# Designing a minibinder against a DUF3081 domain-containing protein

The target was a DUF3081 domain-containing protein from unclassified Caudoviricetes.

Target sequence: MREQLLKLLNRFIYGTEELHTTGEGDSEIWTIISTHREKTLVTVEFQKHRIYLYNHLGDKYYFDHPETEAELGNLVTFIITTKR

Starting binder sequence: MESPEEKLERFRRLIREVDEETAREAVQLAAELARQGEGNLAEVQLAYAQLINEDFDKRGLILLRAFRDAATDPRQREFFQALIEAVERQ

Computed backbone of the complex, before any changes:
């Protein structure tokens, strides 16, 4: 699911943005940054039981780990919405 | 008669010009696509994600509210409500 999530997210990354991954498993963190403004737009933190999403406005969201394509699509939609 | 591929193309067309009247048609079409396969549902989700990403907050909100109102599963309703709120904060 994470590889598919990464592939889908990259479809929505603007030319002035980069998606970076660090760590693995229950400590994997993804960040989407604006290269033009040198600012983190959103952080996705993969924890054992949940995924945490932090946006640049200070909002925090929680998601179950996606087990279906529909759940994956929901997560993608939320990330790209909140990174704006 | 209409293939899932044709339904998906019609859905994409509908949401680009959606208003409160056509939002119900778009939601019904999404439900039909979802019953025909999970891959179709994923394409529906990516289509309205793209609409939101293209900065059509007014049209995106109309569509998201229609999805929320049609949802019978409380978890689905909460998801759409949270997404509506995220859009409105922009």
């Amino acid at each position: 699911m994470r590889e598919q999530l990464l592939k889908l997210l990259n479809r929505f990354i603007y030319g002035t943005e980069e998606l970076h991954t660090t760590g693995e498993g229950d400590s994997e963190i993804w960040t989407i940054i604006s290269t033009h403004r040198e600012k983190t737009l959103v952080t996705v933190e993969f924890q054992k039981h949940r995924i945490y999403l932090y946006n640049h406005l200070g909002d925090k969201y929680y998601f179950d780990h996606p087990e279906t394509e529909a759940e994956l699509g929901n997560l993608v939609t939320f990330i790209i919405t909140t990174k704006r | 008669m209409e293939s899932p591929e044709e339904k998906l193309e019609r859905f994409r067309r509908l949401i680009r010009e959606v208003d409160e009247e056509t939002a119900r048609e778009a939601v019904q079409l999404a439900a039909e696509l979802a019953r025909q396969g999970e891959g179709n549902l994923a394409e529906v989700q990516l289509a309205y994600a793209q609409l939101i990403n293209e900065d059509f907050d007014k049209r995106g909100l109309i569509l998201l509210r229609a999805f929320r109102d049609a949802a019978t599963d409380p978890r689905q309703r909460e998801f759409f409500q949270a997404l509506i709120e995220a859009v409105e904060r922009q």

Every structure and every effect on binding described here came from computation, and none was measured experimentally.

## Round 1: L83K

L83K, in binder helix 5, scored below the starting design. The leucine had rested against target F78 and T81, whereas the lysine variant could not be placed reliably. Burying a charge beside an aromatic ring may have been costly.

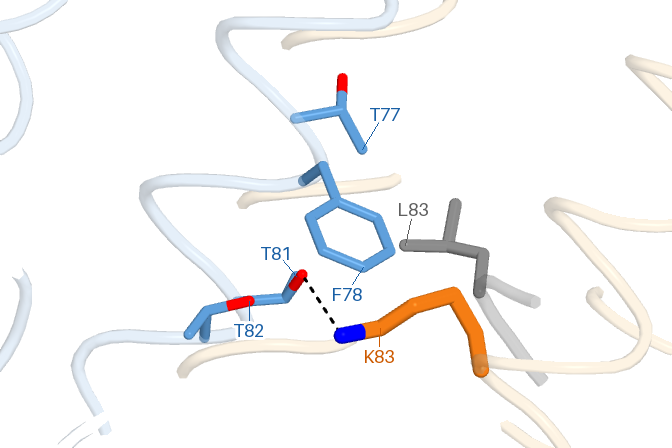
L83K, with the old side chain in gray, the new one in orange, and target T77, F78, T81 and T82 in blue. Throughout, dashed lines are the polar contacts of just the one model drawn; a bond that most other predictions lack is treated as absent in the text.

## Round 2: Q45N

Q45N, in helix 3, scored about level with the starting design and was not kept. The shorter amide preserved hydrogen bonds to target N74 and the A70 backbone, and still touched G73, although it lost its packing against A70. Either amide length seemed adequate.

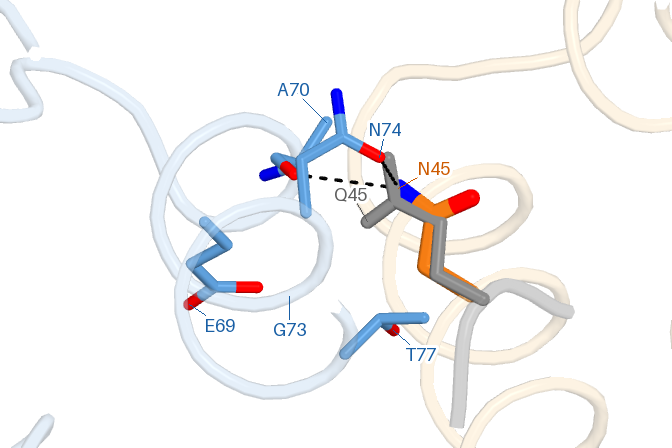
Q45N beside target A70, G73 and N74.

## Round 3: E38F, D57Q and Q90D

Together, E38F, D57Q and Q90D scored below the starting design. In the binder's loops, E38 had hydrogen-bonded to target T68 and the backbone of E69 and A70, and Q90 had lain against target R84. Binder D57, in helix 4, had only grazed that arginine. Phenylalanine cannot replace glutamate's hydrogen bonds, but the variant's placement was uncertain and no single change could be blamed.

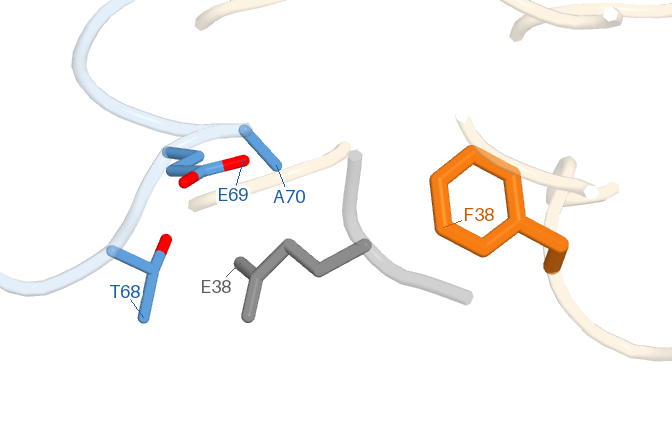
E38F, overlaid on the earlier design's pose, near target T68, E69 and A70.

## Round 4: G60T

G60T, in helix 4, scored far above the starting design and became the best design so far. Neither residue made lasting contact with the target. Elsewhere, binder L46 gained contact with target L8, and binder N53 settled against target F12 and hydrogen-bonded to its backbone. Replacing a flexible glycine may have steadied the fold and adjusted helix 3.

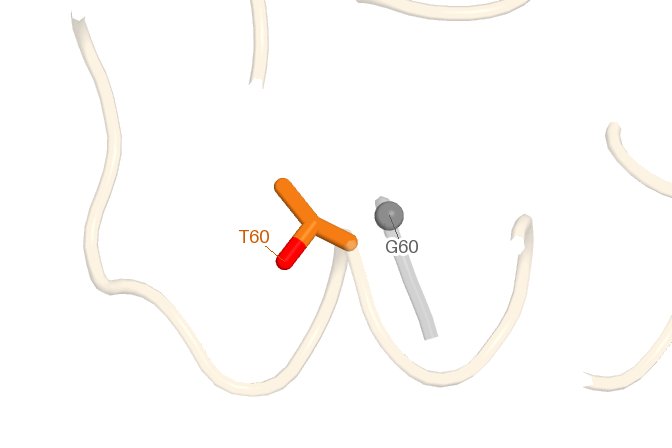
G60T, with no target residue close enough to be drawn.

## Round 5: E38R, F79W and L83Y

The combination of E38R, F79W and L83Y scored far below the best design so far. Binder E38 had hydrogen-bonded to the backbone of target E69 despite their like charges. In helix 5, F79 had touched target N74 and F78, and L83 target T77, F78 and T81. No dependable complex emerged. The larger rings may have crowded the target helix, outweighing any relief of charge repulsion.

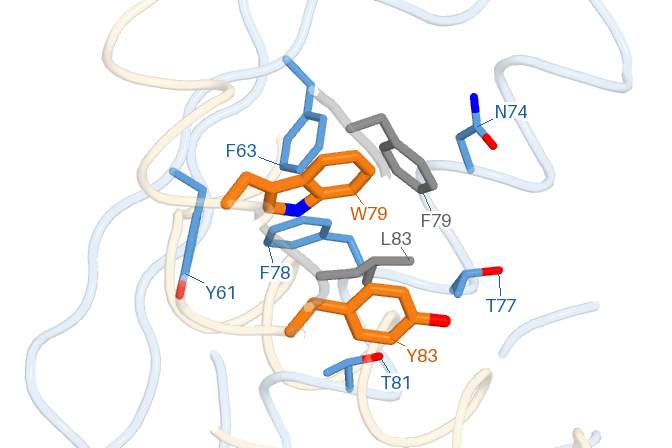
F79W and L83Y, overlaid on the earlier design's pose, near target N74, T77, F78 and T81.

## Round 6: A49F

A49F, in helix 3, scored far below the best design so far. Alanine had fitted against target F12 and T77, and phenylalanine also reached V76 and I80. However, binder Q45 lost its contacts with target A70 and G73, including the backbone hydrogen bond. The ring probably wedged the helices apart, gaining local contact at its neighbor's expense.

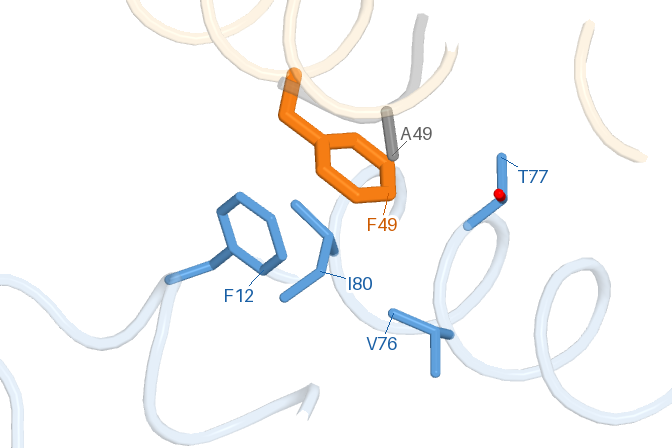
A49F among target F12, V76, T77 and I80.

## Round 7: Q50I

With Q50I, also in helix 3, the binder scored far below the best design so far. Glutamine had lain against target F12, and the variant found no convincing position. A branched, nonpolar side chain may have fitted beside this ring less well than a flexible one with a polar tip.

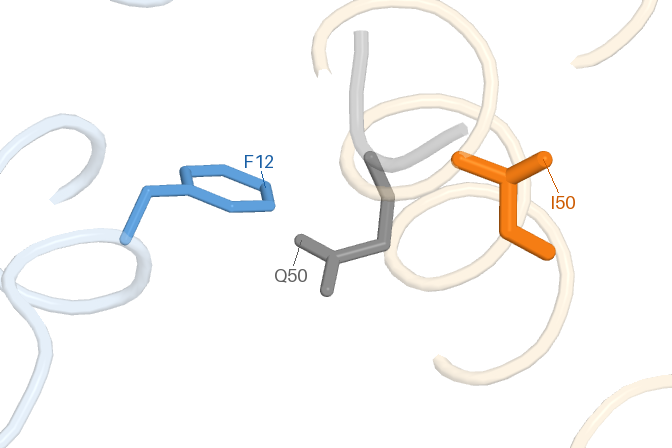
Q50I next to target F12.

## Round 8: E38N and A86I

E38N with A86I scored above the best design so far, and both changes were carried forward. In helix 5, alanine had scarcely reached target Y61, T81 and T82, whereas isoleucine nestled against them and F78. Binder N38 gave up the loop residue's contact with target E69, which also removed a pairing of like charges. Better filling, less repulsion or both could explain the gain.

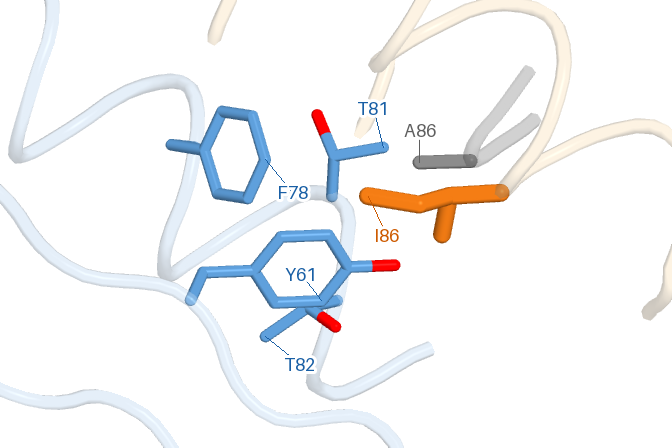
A86I among target Y61, F78, T81 and T82.

## Round 9: Q36A, E54D and L83Q

Q36A, E54D and L83Q together scored far below the best design so far. Binder Q36, in helix 2, had lacked stable target contact, and E54, in helix 3, had only brushed target Y14. Binder L83 had leaned on target F78 and T81. The new complex was too uncertain to show which change mattered.

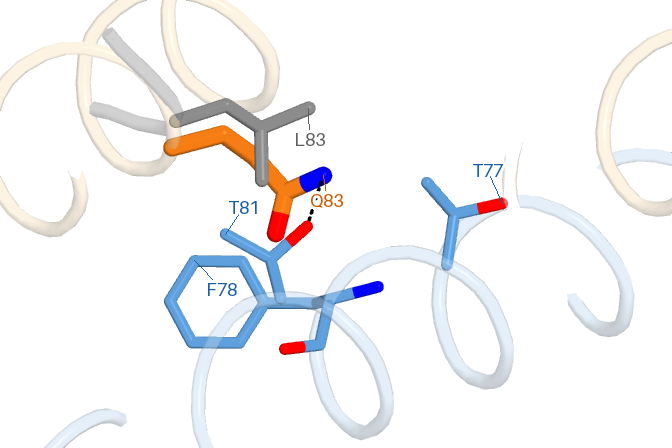
L83Q near target T77, F78 and T81.

## Round 10: I52Y

I52Y, in helix 3, scored far below the best design so far. Tyrosine kept the contact with target T81 and added R84. Binder N53 gained a hydrogen bond to target Y14 but lost its hold on F12, and binder Q45 lost its bond to the target A70 backbone. As with A49F, extra bulk apparently displaced the helix.

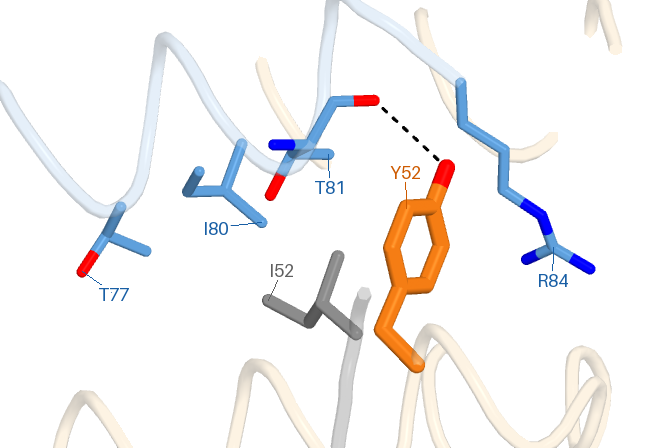
I52Y beside target T77, I80, T81 and R84.

## Round 11: L46Y and Q50Y

The helix 3 pair L46Y and Q50Y scored far below the best design so far. Both original residues had touched target F12, and the leucine also met target L8. The variant could not be positioned with confidence, perhaps because this patch lacked room for the added rings.

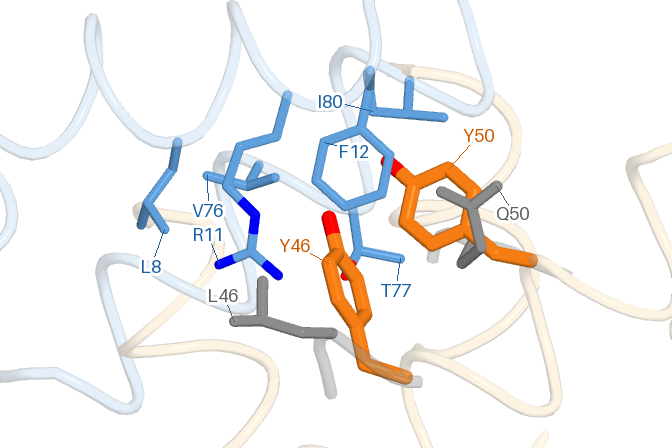
L46Y and Q50Y, overlaid on the earlier design's pose, near target L8, R11 and F12.

## Round 12: Q28R, Y48I and I52V

A variant carrying Q28R, Y48I and I52V scored far below the best design so far. In helix 3, Y48 had covered target T77 and I52 target T81, while Q28, in helix 2, had no persistent target contact. The smaller side chains may have loosened the packing, but without a reliable complex the cause remained open.

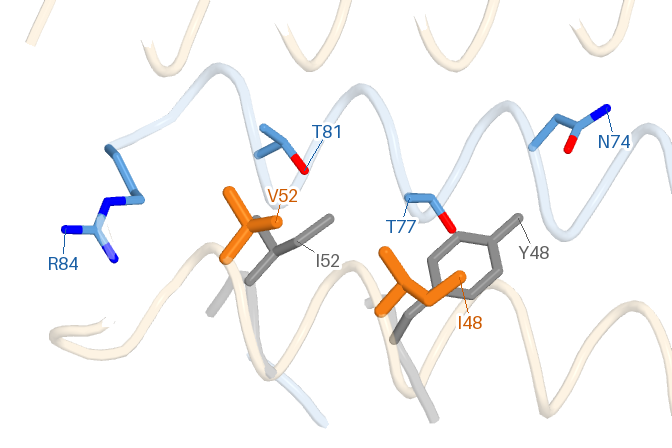
I52V and Y48I near target N74, T77, T81 and R84.

## Round 13: Q28R

Q28R alone scored far below the best design so far. Arginine, like glutamine, made no sustained target contact. Binder V87 lost contact with target R84, and binder R89 its hydrogen bond to target Y61, while binder N53 gained one to target Y14. These distant shifts did not clearly explain the drop, but Q28R could have been enough to account for round 12.

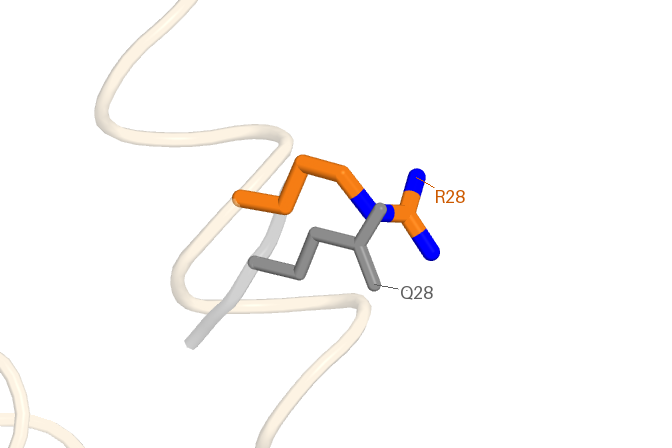
Q28R, with no target residue near enough to appear.

## Round 14: A42L, F79I and L83Q

A42L, F79I and L83Q jointly scored above the best design so far and were all kept. In helix 3, L42 pressed against target E69, which alanine had hardly reached. Binder I79 retained target N74 and exchanged F78 for F63. Binder Q83 preserved the packing against target F78 and T81 while adding hydrogen bonds to T77 and T81. Nearby, binder R75 bonded to the target Y62 backbone, and binder Q76 to target N74.

A neutral amide suits threonine hydroxyls, yet L83Q had also been part of the loss in round 9. Its value may have depended on its neighbors, and no change here could be credited alone.

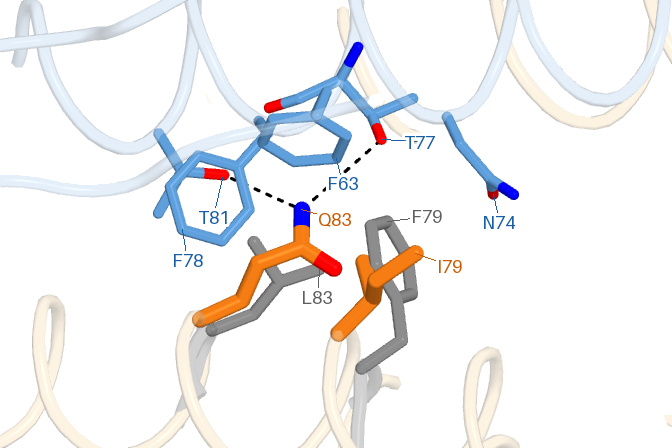
L83Q and F79I against target F63, N74, T77, F78 and T81.

## Round 15: I52V

On its own, I52V scored below the best design so far. Valine retained the contacts with target I80, T81 and R84, including the hydrogen bond from its own backbone to R84. However, binder Q83 lost its bond to the target T77 backbone. Isoleucine's extra carbon may have supported a snugger fit.

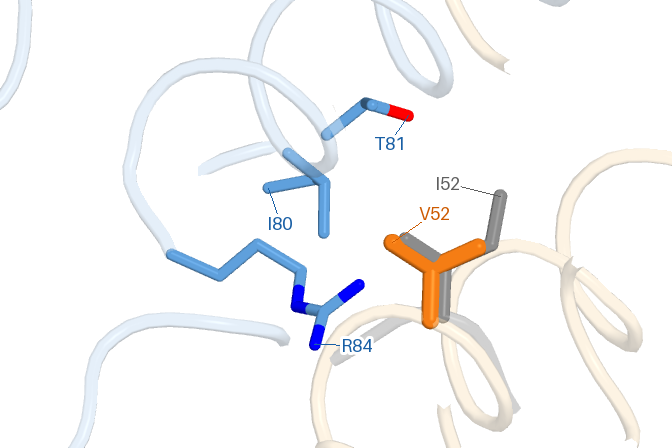
I52V beside target I80, T81 and R84.

## Round 16: G39E and Y48I

G39E with Y48I scored about even with the best design so far, and neither was adopted. The backbone of binder loop residue G39 had hydrogen-bonded to target E69, which the new glutamate only skimmed. Binder I48 hardly reached target T77, and binder Q83 lost its bonds to that threonine. New contacts, from the binder Q45 backbone to target T77 and from binder A49 to target I80, may have compensated.

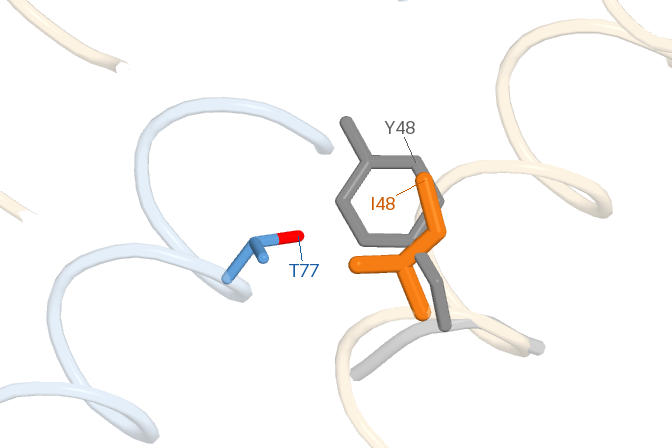
Y48I next to target T77.

## Round 17: G39E, E54D and D57S

G39E, E54D and D57S scored about the same as the best design so far and were not retained. Binder position 39 again lost its bond to target E69, while binder D54 turned a glancing contact with target Y14 into a hydrogen bond. Binder S57 replaced a salt bridge to target R84 with a hydrogen bond. The gains and losses plausibly canceled.

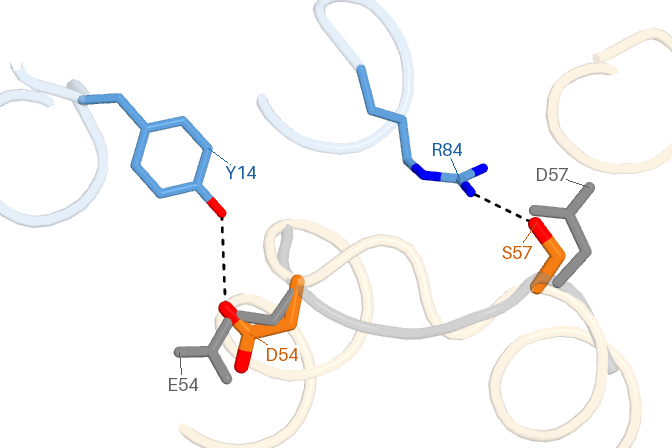
D57S and E54D near target Y14 and R84.

## The final design

The best design overall came from round 14. It carried E38N, A42L, G60T, F79I, L83Q and A86I, scored far above the start, and had a confidently predicted interface.

Final binder sequence: MESPEEKLERFRRLIREVDEETAREAVQLAAELARQGNGNLLEVQLAYAQLINEDFDKRTLILLRAFRDAATDPRQREIFQAQIEIVERQ

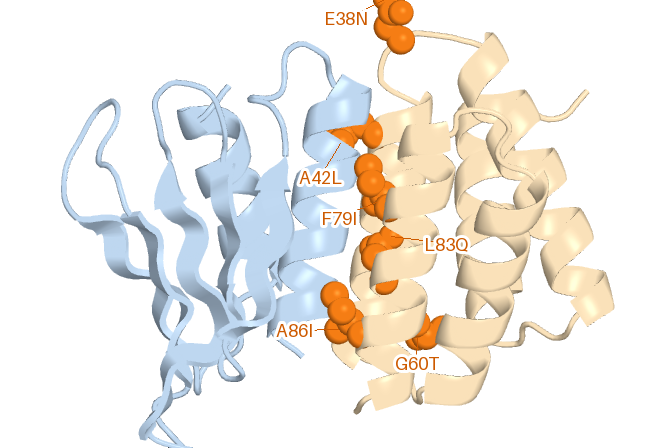
The final complex, with the target in pale blue, the binder in pale orange, and side chains that differ from the start as orange spheres.

## What this target wants from a binder

Binder helices 3 and 5 carried most of the modelled interface. On helix 3, the predictions favored an amide at 45 for target A70 and N74, and leucine at 46, a small residue at 49 and glutamine at 50 around target F12. Isoleucine at 52 suited target I80, T81 and R84 better than valine or tyrosine did. Binder N53 supplied hydrogen bonds around target F12 and Y14, while binder D57 and R89 offered opposite charges to target R84 and D59, respectively.

On helix 5, the predictions favored aliphatic side chains at 79 and 86, facing target F63, Y61 and F78, and a neutral hydrogen-bonding residue at 83 for target T77 and T81. These arrived in groups that included binder N38 or L42, so the support was for the combinations. Away from the interface, threonine was strongly preferred to glycine at binder position 60.

The predictions argued against aromatic rings at binder positions 49 and 52, paired tyrosines at 46 and 50, isoleucine at 50, lysine at 83 and, despite its lack of steady target contact, arginine at 28.